# Designing a minibinder for a starvation-inducible DNA-binding protein

The target is the starvation-inducible DNA-binding protein from Brevibacteriaceae.

Target sequence: MTSATLAAQKETVATVAQLMNPMVAELSALSLVGKQAHWHVRGAAFLPVHEYLDTLVDDVREWADTVAERVIALGAPTDGRPAIASTAAASSYPEGYQTVEKTLDLIIDALDKIIALGREAQPALGEADPMSEDVMIEILRGLDKHRWFFDAQRG

Starting binder sequence: GIRDLIREIAPDMKEFLEEHGLDSSKLDEKLGKVSDDGSDLRIFFGALMIFIVYFRREAKDLPKEERKRIERLEDRFFYKAKERYLRWKRSQ

A model of the two together, with the target as the first chain:
């Protein structure tokens, strides 16, 4: 391994970490928001939404771990502290009970913010490290699927 | 109506569970709790949500690698169920 090759690898790792680490914060925030929604959703026909929110939470926790472990495996640190998750775009959620309709709107808004972030990062990830892009694409497909389930409940 | 369609796909849901060694015995009870309120789309996807929750709970104690493999097949079942709904909708 030459010195120039080592420098190029370090630059790639830094780029991947910069593009992926915000997803760790956003997915961690969504896992907390998902539980908040799960505890507070009220109304007729709330049960499928109430229970499915735990499915969402389980997935976003696993995806946060997957993103974090990819960054660590490449040799860069990540940041999973609650203080960082609290700054995430997806962290905003009202206190107290919410109707099924409001819960759906709030969760879809959070999903849209995370999806937008991931889609924005995806092209640069593909240029830097196709294997990291593959991780992001898988997560984006999963987020899109969850969004569709919640959106179907609005109609 | 849409409850008839849900009853028609319930055996497919049970078969999916049983093909993966998962207990299907309580699925009908859970599907019976689907609300009749709302559009056909809302009711049908409510049944799918109930199935996915049931499936994930039954699979949670499997070894992680096997659980992840089976969970990836969830999409295949989902697309088949969606195709069934669209065909039913066209026939109404």
């Amino acid at each position: 391994m030459t010195s120039a090759t080592l420098a190029a690898q370090k630059e790639t790792v830094a780029t991947v970490a910069q593009l992926m680490n915000p997803m760790v914060a956003e997915l961690s925030a969504l896992s907390l928001v998902g539980k908040q929604a799960h505890w507070h959703v009220r109304g007729a026909a709330f049960l499928p939404v109430h229970e499915y929110l735990d499915t969402l939470v389980d997935d976003v926790r696993e995806w946060a771990d997957t993103v974090a472990e990819r960054v660590i495996a490449l040799g860069a640190p990540t940041d999973g502290r609650p203080a960082i998750a609290s700054t995430a775009a997806a962290s905003s959620y009202p206190e107290g009970y919410q109707t099924v309709e409001k819960t759906l709107d709030l969760i879809i808004d959070a999903l849209d913010k995370i999806i937008a972030l991931g889609r924005e990062a995806q092209p640069a990830l593909g240029e830097a490290d196709p294997m990291s892009e593959d991780v992001m694409i898988e997560i984006l497909r999963g987020l899109d699927k969850h969004r569709w389930f919640f959106d179907a409940q609005r109609g | 109506g849409i409850r008839d369609l849900i009853r028609e796909i319930a055996p497919d849901m049970k078969e999916f569970l049983e093909e993966h060694g998962l207990d299907s015995s309580k699925l009908d009870e859970k599907l019976g709790k689907v609300s009749d309120d709302g559009s056909d789309l809302r009711i049908f996807f409510g049944a799918l949500m109930i199935f996915i929750v049931y499936f994930r709970r039954e699979a949670k104690d499997l070894p992680k690698e096997e659980r992840k493999r089976i969970e990836r097949l969830e999409d295949r079942f989902f697309y088949k169920a969606k195709e069934r709904y669209l065909r039913w909708k066209r026939s109404q």

Every structure and binding effect described here is predicted by computation rather than measured.

## Helix 1 and the central helices

Step 1. What does P11E, in the binder's helix 1, do to the starting design?

Prediction: It scores level with the start. Neither proline nor glutamate keeps a contact with the target here. Glutamate usually suits a helix better, but no benefit shows. The starting design remains the parent, the best design so far and the one on which the next mutation is made.

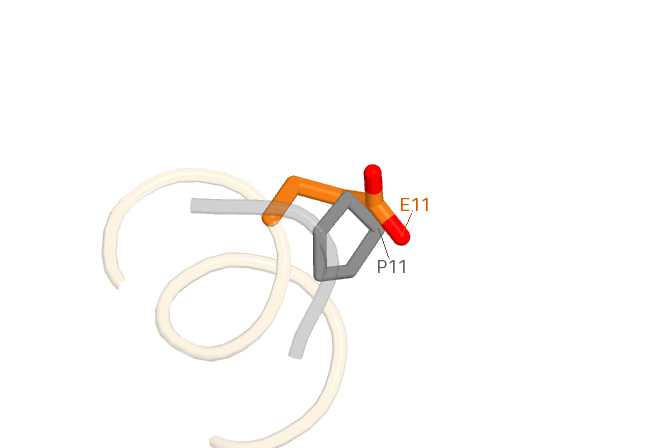
P11E has no target residue near enough to draw; close-ups show the old side chain in gray, the new one in orange and target residues in blue. Each close-up shows one of several predicted models, with close polar atoms joined by dashes; the text goes by what most predictions agree on, which may be fewer bonds.

Step 2. How does D75Y, in helix 4, compare with the parent?

Prediction: It scores far below. Binder D75 forms a salt bridge with target K145, whereas tyrosine only packs against that lysine and target W148. Binder G46 and I50 gain contacts with target Q153 and P48, respectively, while binder F45 leaves target F149. The extra packing probably cannot replace a negative charge beside the lysine. D75 stays.

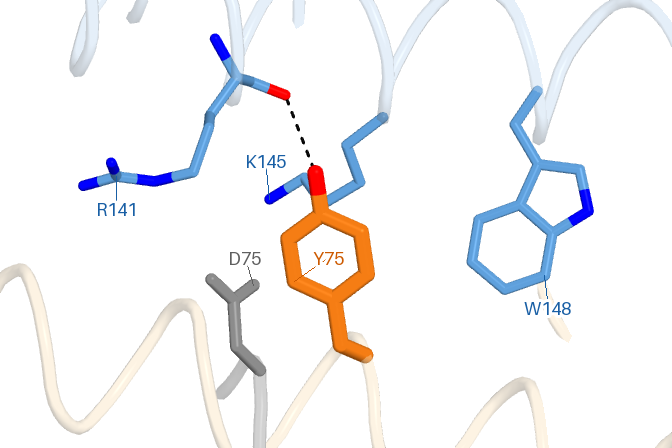
D75Y is shown with target R141, K145 and W148.

Step 3. What is the effect of I52W, in helix 3?

Prediction: The predicted effect is negative. Binder I52 rests against the rings of target Y52 and F149. Tryptophan keeps these partners and also reaches target K145 and H146, yet the wider reach does not help. The large indole may crowd a space that isoleucine already fills, so the parent is unchanged.

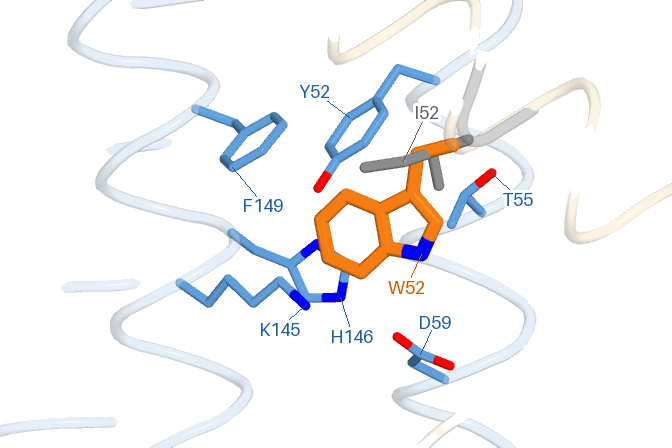
I52W is shown with target Y52, T55, D59, K145, H146 and F149.

## The edges of the interface

Step 4. What happens with R42Q+K80R, in helices 3 and 4?

Prediction: The pair scores above the parent. Like the arginine it replaces, binder Q42 packs against target Q153 and hydrogen bonds with it, both from its own backbone and to the target's backbone. It also touches target G155, and binder I50 settles against target P48. Binder position 80 has no lasting target contact with either residue.

A shorter, neutral amide may fit the target's C-terminal end more snugly, although neither mutation is tested alone and the credit cannot be divided. Both are carried into the new parent.

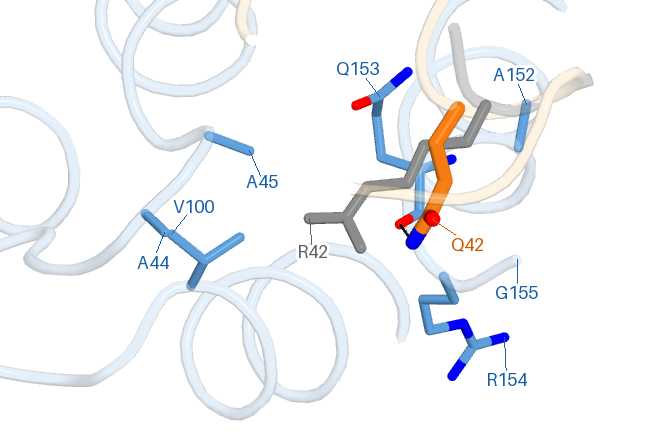
R42Q is shown with target A44, A45, V100, A152, Q153, R154 and G155.

Step 5. Does K68M, in helix 4, change the picture?

Prediction: The calculation is indifferent to it. Binder K68 forms a salt bridge with target E62, and methionine makes no persistent contact at all. The bridge seems dispensable, perhaps because binder R67 also pairs with E62. With nothing gained, the parent keeps K68.

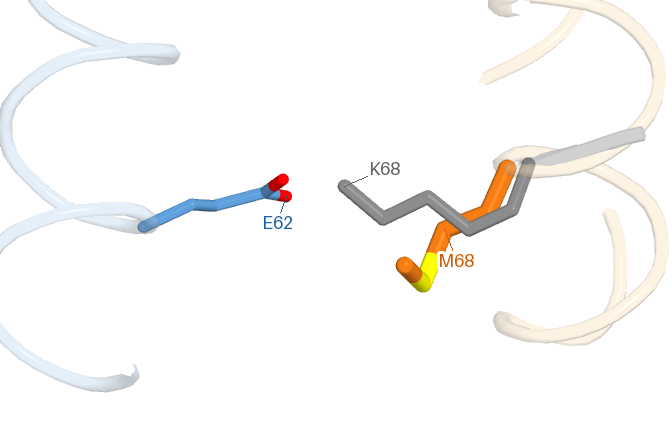
K68M is shown with target E62.

Step 6. What follows from D37E, in the loop before helix 3?

Prediction: The predicted effect is negligible. Binder D37 only grazes target A44 and A45, and glutamate grazes just A44. Lengthening the side chain while keeping its charge appears to matter little at this fringe, and the mutation is not kept.

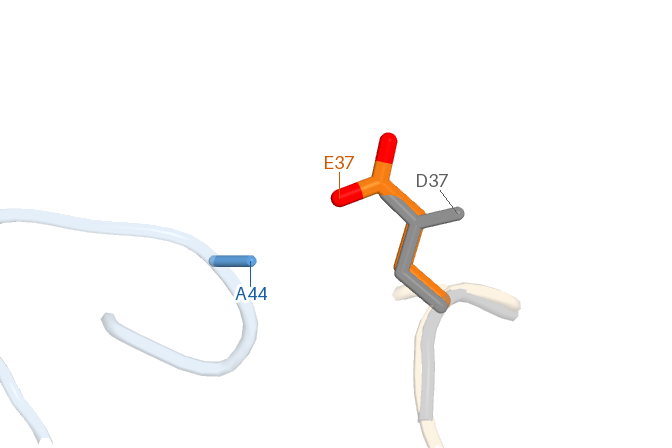
D37E is shown with target A44.

## The target's aromatic patch and its polar neighbors

Step 7. How does F45M+F78H, spanning helices 3 and 4, fare?

Prediction: The combination is disfavored by the calculation. In the parent, binder F45 lies against target W148 and A152, and binder F78 against target W148 and F149. Both replacements keep those partners, with methionine adding target F149 and histidine adding target K145. Binder L41, however, loses target A152.

A more polar ring at 78 may suit this aromatic surface less well, or methionine may fit awkwardly at 45. The pair cannot tell us which, and neither mutation is kept.

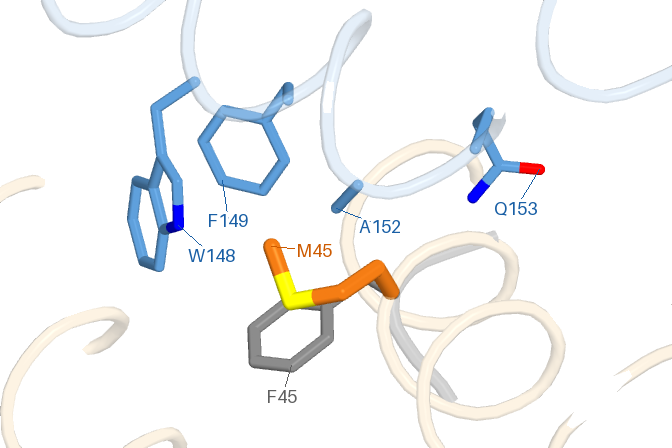
F45M is shown with target W148, F149, A152 and Q153.

Step 8. What does R56K, in helix 3, do?

Prediction: It scores far below the parent. Binder R56 packs against target T55 and forms a salt bridge with target D59, close to the like charge of target K145. Lysine keeps the packing and the bridge and no longer sits near K145, while binder I50 loses target P48.

These contacts do not readily explain so large a drop. Arginine's longer reach and flat guanidinium group may engage D59 in a way that lysine cannot. R56 stays.

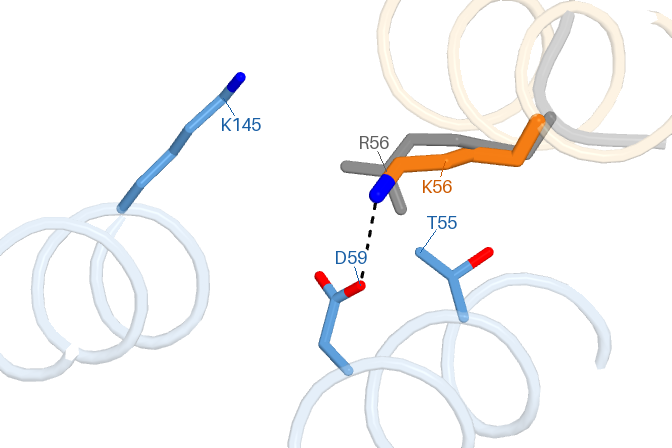
R56K is shown with target T55, D59 and K145.

Step 9. Where does Q42A, in helix 3, leave the design?

Prediction: It scores below the parent. Alanine still touches target Q153, and the hydrogen bond from the binder's backbone survives. Gone are the hydrogen bond to the backbone of Q153 and the packing against target G155. Arginine and glutamine can both donate that bond from their side chains, which suggests that this position benefits from a donor with some reach. Q42 is retained.

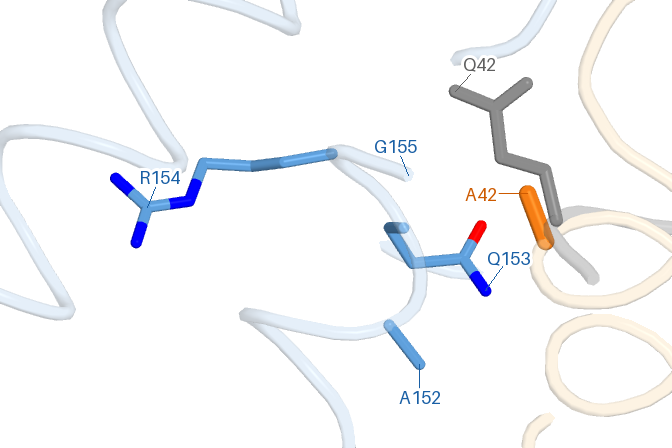
Q42A is shown with target A152, Q153, R154 and G155.

Step 10. What is the result of F45L, in helix 3?

Prediction: The predicted effect is strongly negative. Leucine keeps phenylalanine's contacts with target W148 and A152 and adds target F149. The losses lie further along the helix, where binder M49 leaves target P48 and F150, and binder I50 also leaves P48. Leucine's branched shape may wedge against the target and disturb how helix 3 sits. The parent stands.

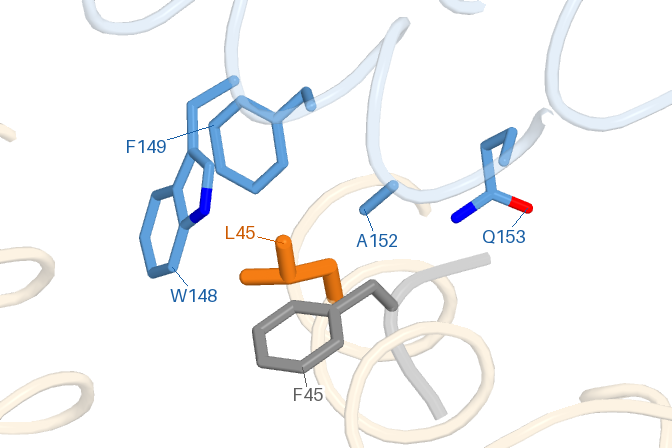
F45L is shown with target W148, F149, A152 and Q153.

Step 11. How does S39I+F78V, in the loop before helix 3 and in helix 4, compare?

Prediction: The calculation strongly disfavors it. Binder S39 only brushes target G155, and isoleucine has no stable contact. Valine at binder position 78 still meets target W148 and F149 and adds K145, while binder L41 again loses target A152. A small branched side chain probably covers the target's rings less well than phenylalanine, though the loop mutation could share the blame. Both are discarded.

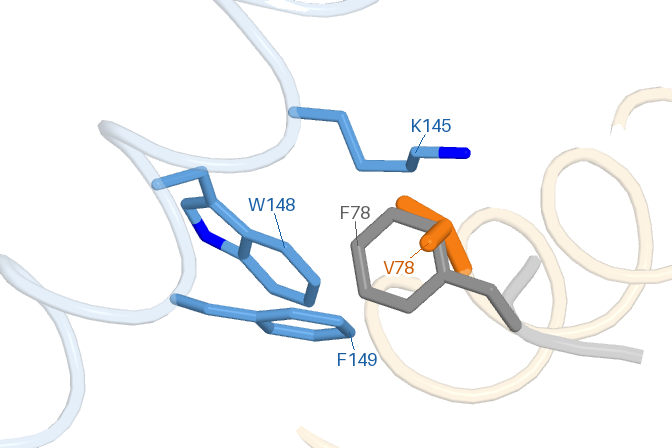
F78V is shown with target K145, W148 and F149.

Step 12. What does K82Y, in helix 4, bring?

Prediction: It scores about the same as the parent. Lysine and tyrosine both lie against target W148. Binder Y79 now touches W148 too, while binder R56 loses its packing on target T55 and moves away from target K145. Either a lysine's hydrocarbon stem or an aromatic ring seems adequate here. K82 stays.

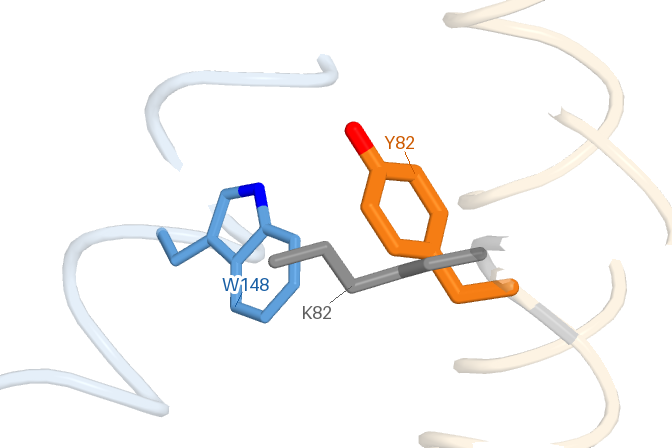
K82Y is shown with target W148.

Step 13. What about F78K, also in helix 4?

Prediction: The predicted effect is large and negative. Lysine still contacts target W148 and F149, but binder E74 loses its salt bridge with target K145. Binder L41 loses target A152, and binder R56 no longer lies near K145.

Because this mutation stands alone, it shows that the predictions are sensitive to position 78. Together with the histidine and valine variants, it suggests a preference for a broad, nonpolar ring. F78 is kept.

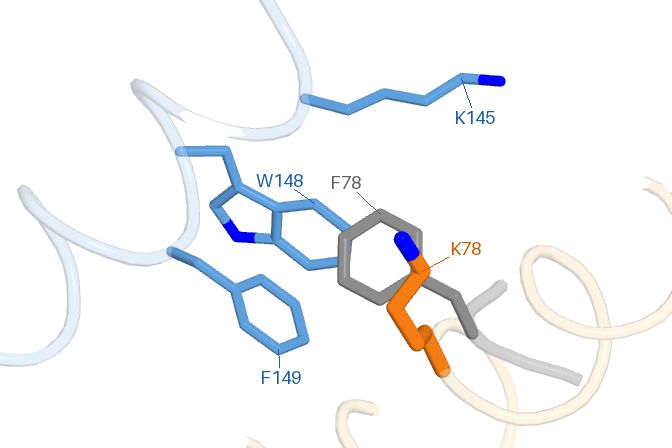
F78K is shown with target K145, W148 and F149.

Step 14. How does R56M, in helix 3, turn out?

Prediction: It is heavily disfavored. Methionine cannot form arginine's salt bridge with target D59 and makes only glancing contact with that residue and target T55. Binder L41 also loses target A152, and binder K68 loses its bridge to target E62. Since lysine scores poorly too, the site probably needs arginine's shape as well as its charge. The parent keeps R56.

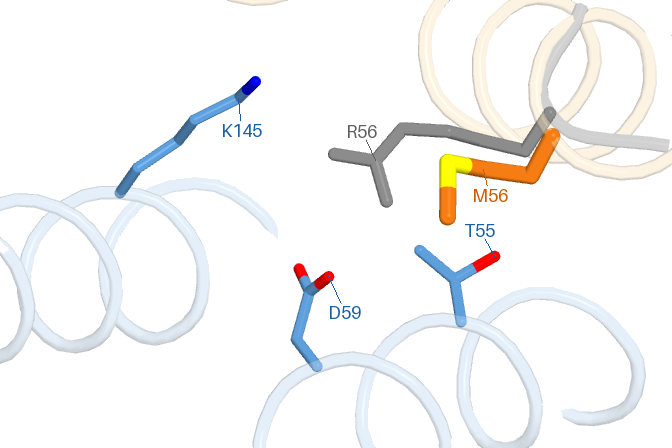
R56M is shown with target T55, D59 and K145.

Step 15. What does F45A, in helix 3, do to the parent?

Prediction: The calculation favors it. Alanine keeps the contact with target W148 and gives up target A152. Binder L41 now packs against W148 as well, while binder M49 loses target F150.

Removing the ring may let helix 3 settle and make room for L41. Size alone is not the rule, since leucine scores far below the larger phenylalanine. More likely the space is sensitive to shape, and alanine avoids the difficulty. F45A joins R42Q+K80R in the new parent.

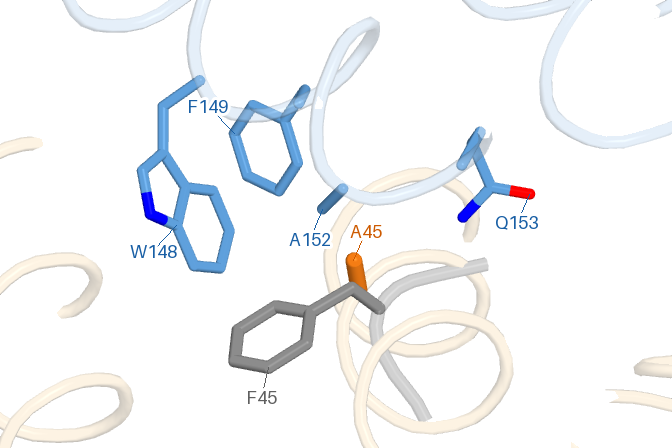
F45A is shown with target W148, F149, A152 and Q153.

Step 16. What is the effect of A45Y+M49L, both in helix 3?

Prediction: The pair scores below the parent. Binder Y45 contacts target A152 and Q153 instead of W148, while binder L49 keeps methionine's partners, target P48, Y52, F149 and Q153. The binder shifts on the target. Its L41 trades target W148 and A152 for G155, and its Q42 loses the hydrogen bond to the backbone of target Q153. Binder D37 gains packing on target A44, and binder K64 gains a salt bridge with target E62.

Renewed bulk at 45 is a plausible cause of the shift, but M49L may contribute. Neither is kept.

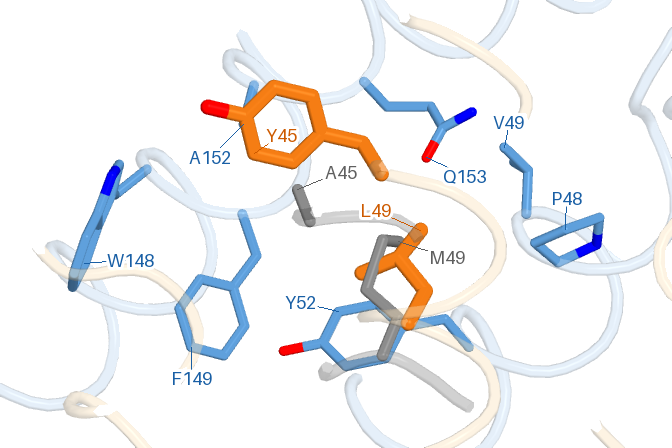
A45Y+M49L is shown with target P48, V49, Y52, W148, F149, A152 and Q153.

## What this target wants from a binder

The best design is the one from step 15, carrying R42Q+F45A+K80R. It scores far above the start, and its interface is predicted with confidence.

Final binder sequence: GIRDLIREIAPDMKEFLEEHGLDSSKLDEKLGKVSDDGSDLQIFAGALMIFIVYFRREAKDLPKEERKRIERLEDRFFYRAKERYLRWKRSQ

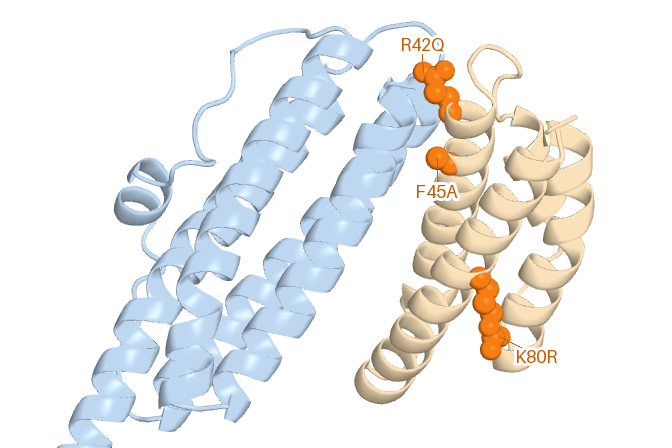
The whole final complex is shown with the target in pale blue, the binder in pale orange and the side chains that differ from the start as orange spheres.

The predictions favor a closely fitted hydrophobic center over target P48, Y52, W148, F149 and A152. Binder L41, L48, M49, I50, I52, V53 and F78 supply most of this packing, although several are never mutated. Position 78 does best with phenylalanine, position 52 prefers isoleucine to tryptophan, and position 45 does best with a small alanine.

Around that center, the predictions favor arginine at binder 56 facing target D59, and aspartate at binder 75 facing target K145. At binder 42, they favor a side chain such as glutamine that can hydrogen bond to the backbone of target Q153. Binder R57, R67 and E74 add salt bridges with target E51, E62 and K145, respectively, but are not tested directly. Binder positions 11, 37, 68 and 82 tolerate the substitutions tried.

The calculation argues against leucine at binder 45, extra bulk at 52, lysine or methionine at 56, tyrosine at 75 and lysine at 78. On this surface, a side chain that touches more target residues often scores lower, so the predictions appear to reward fit over reach.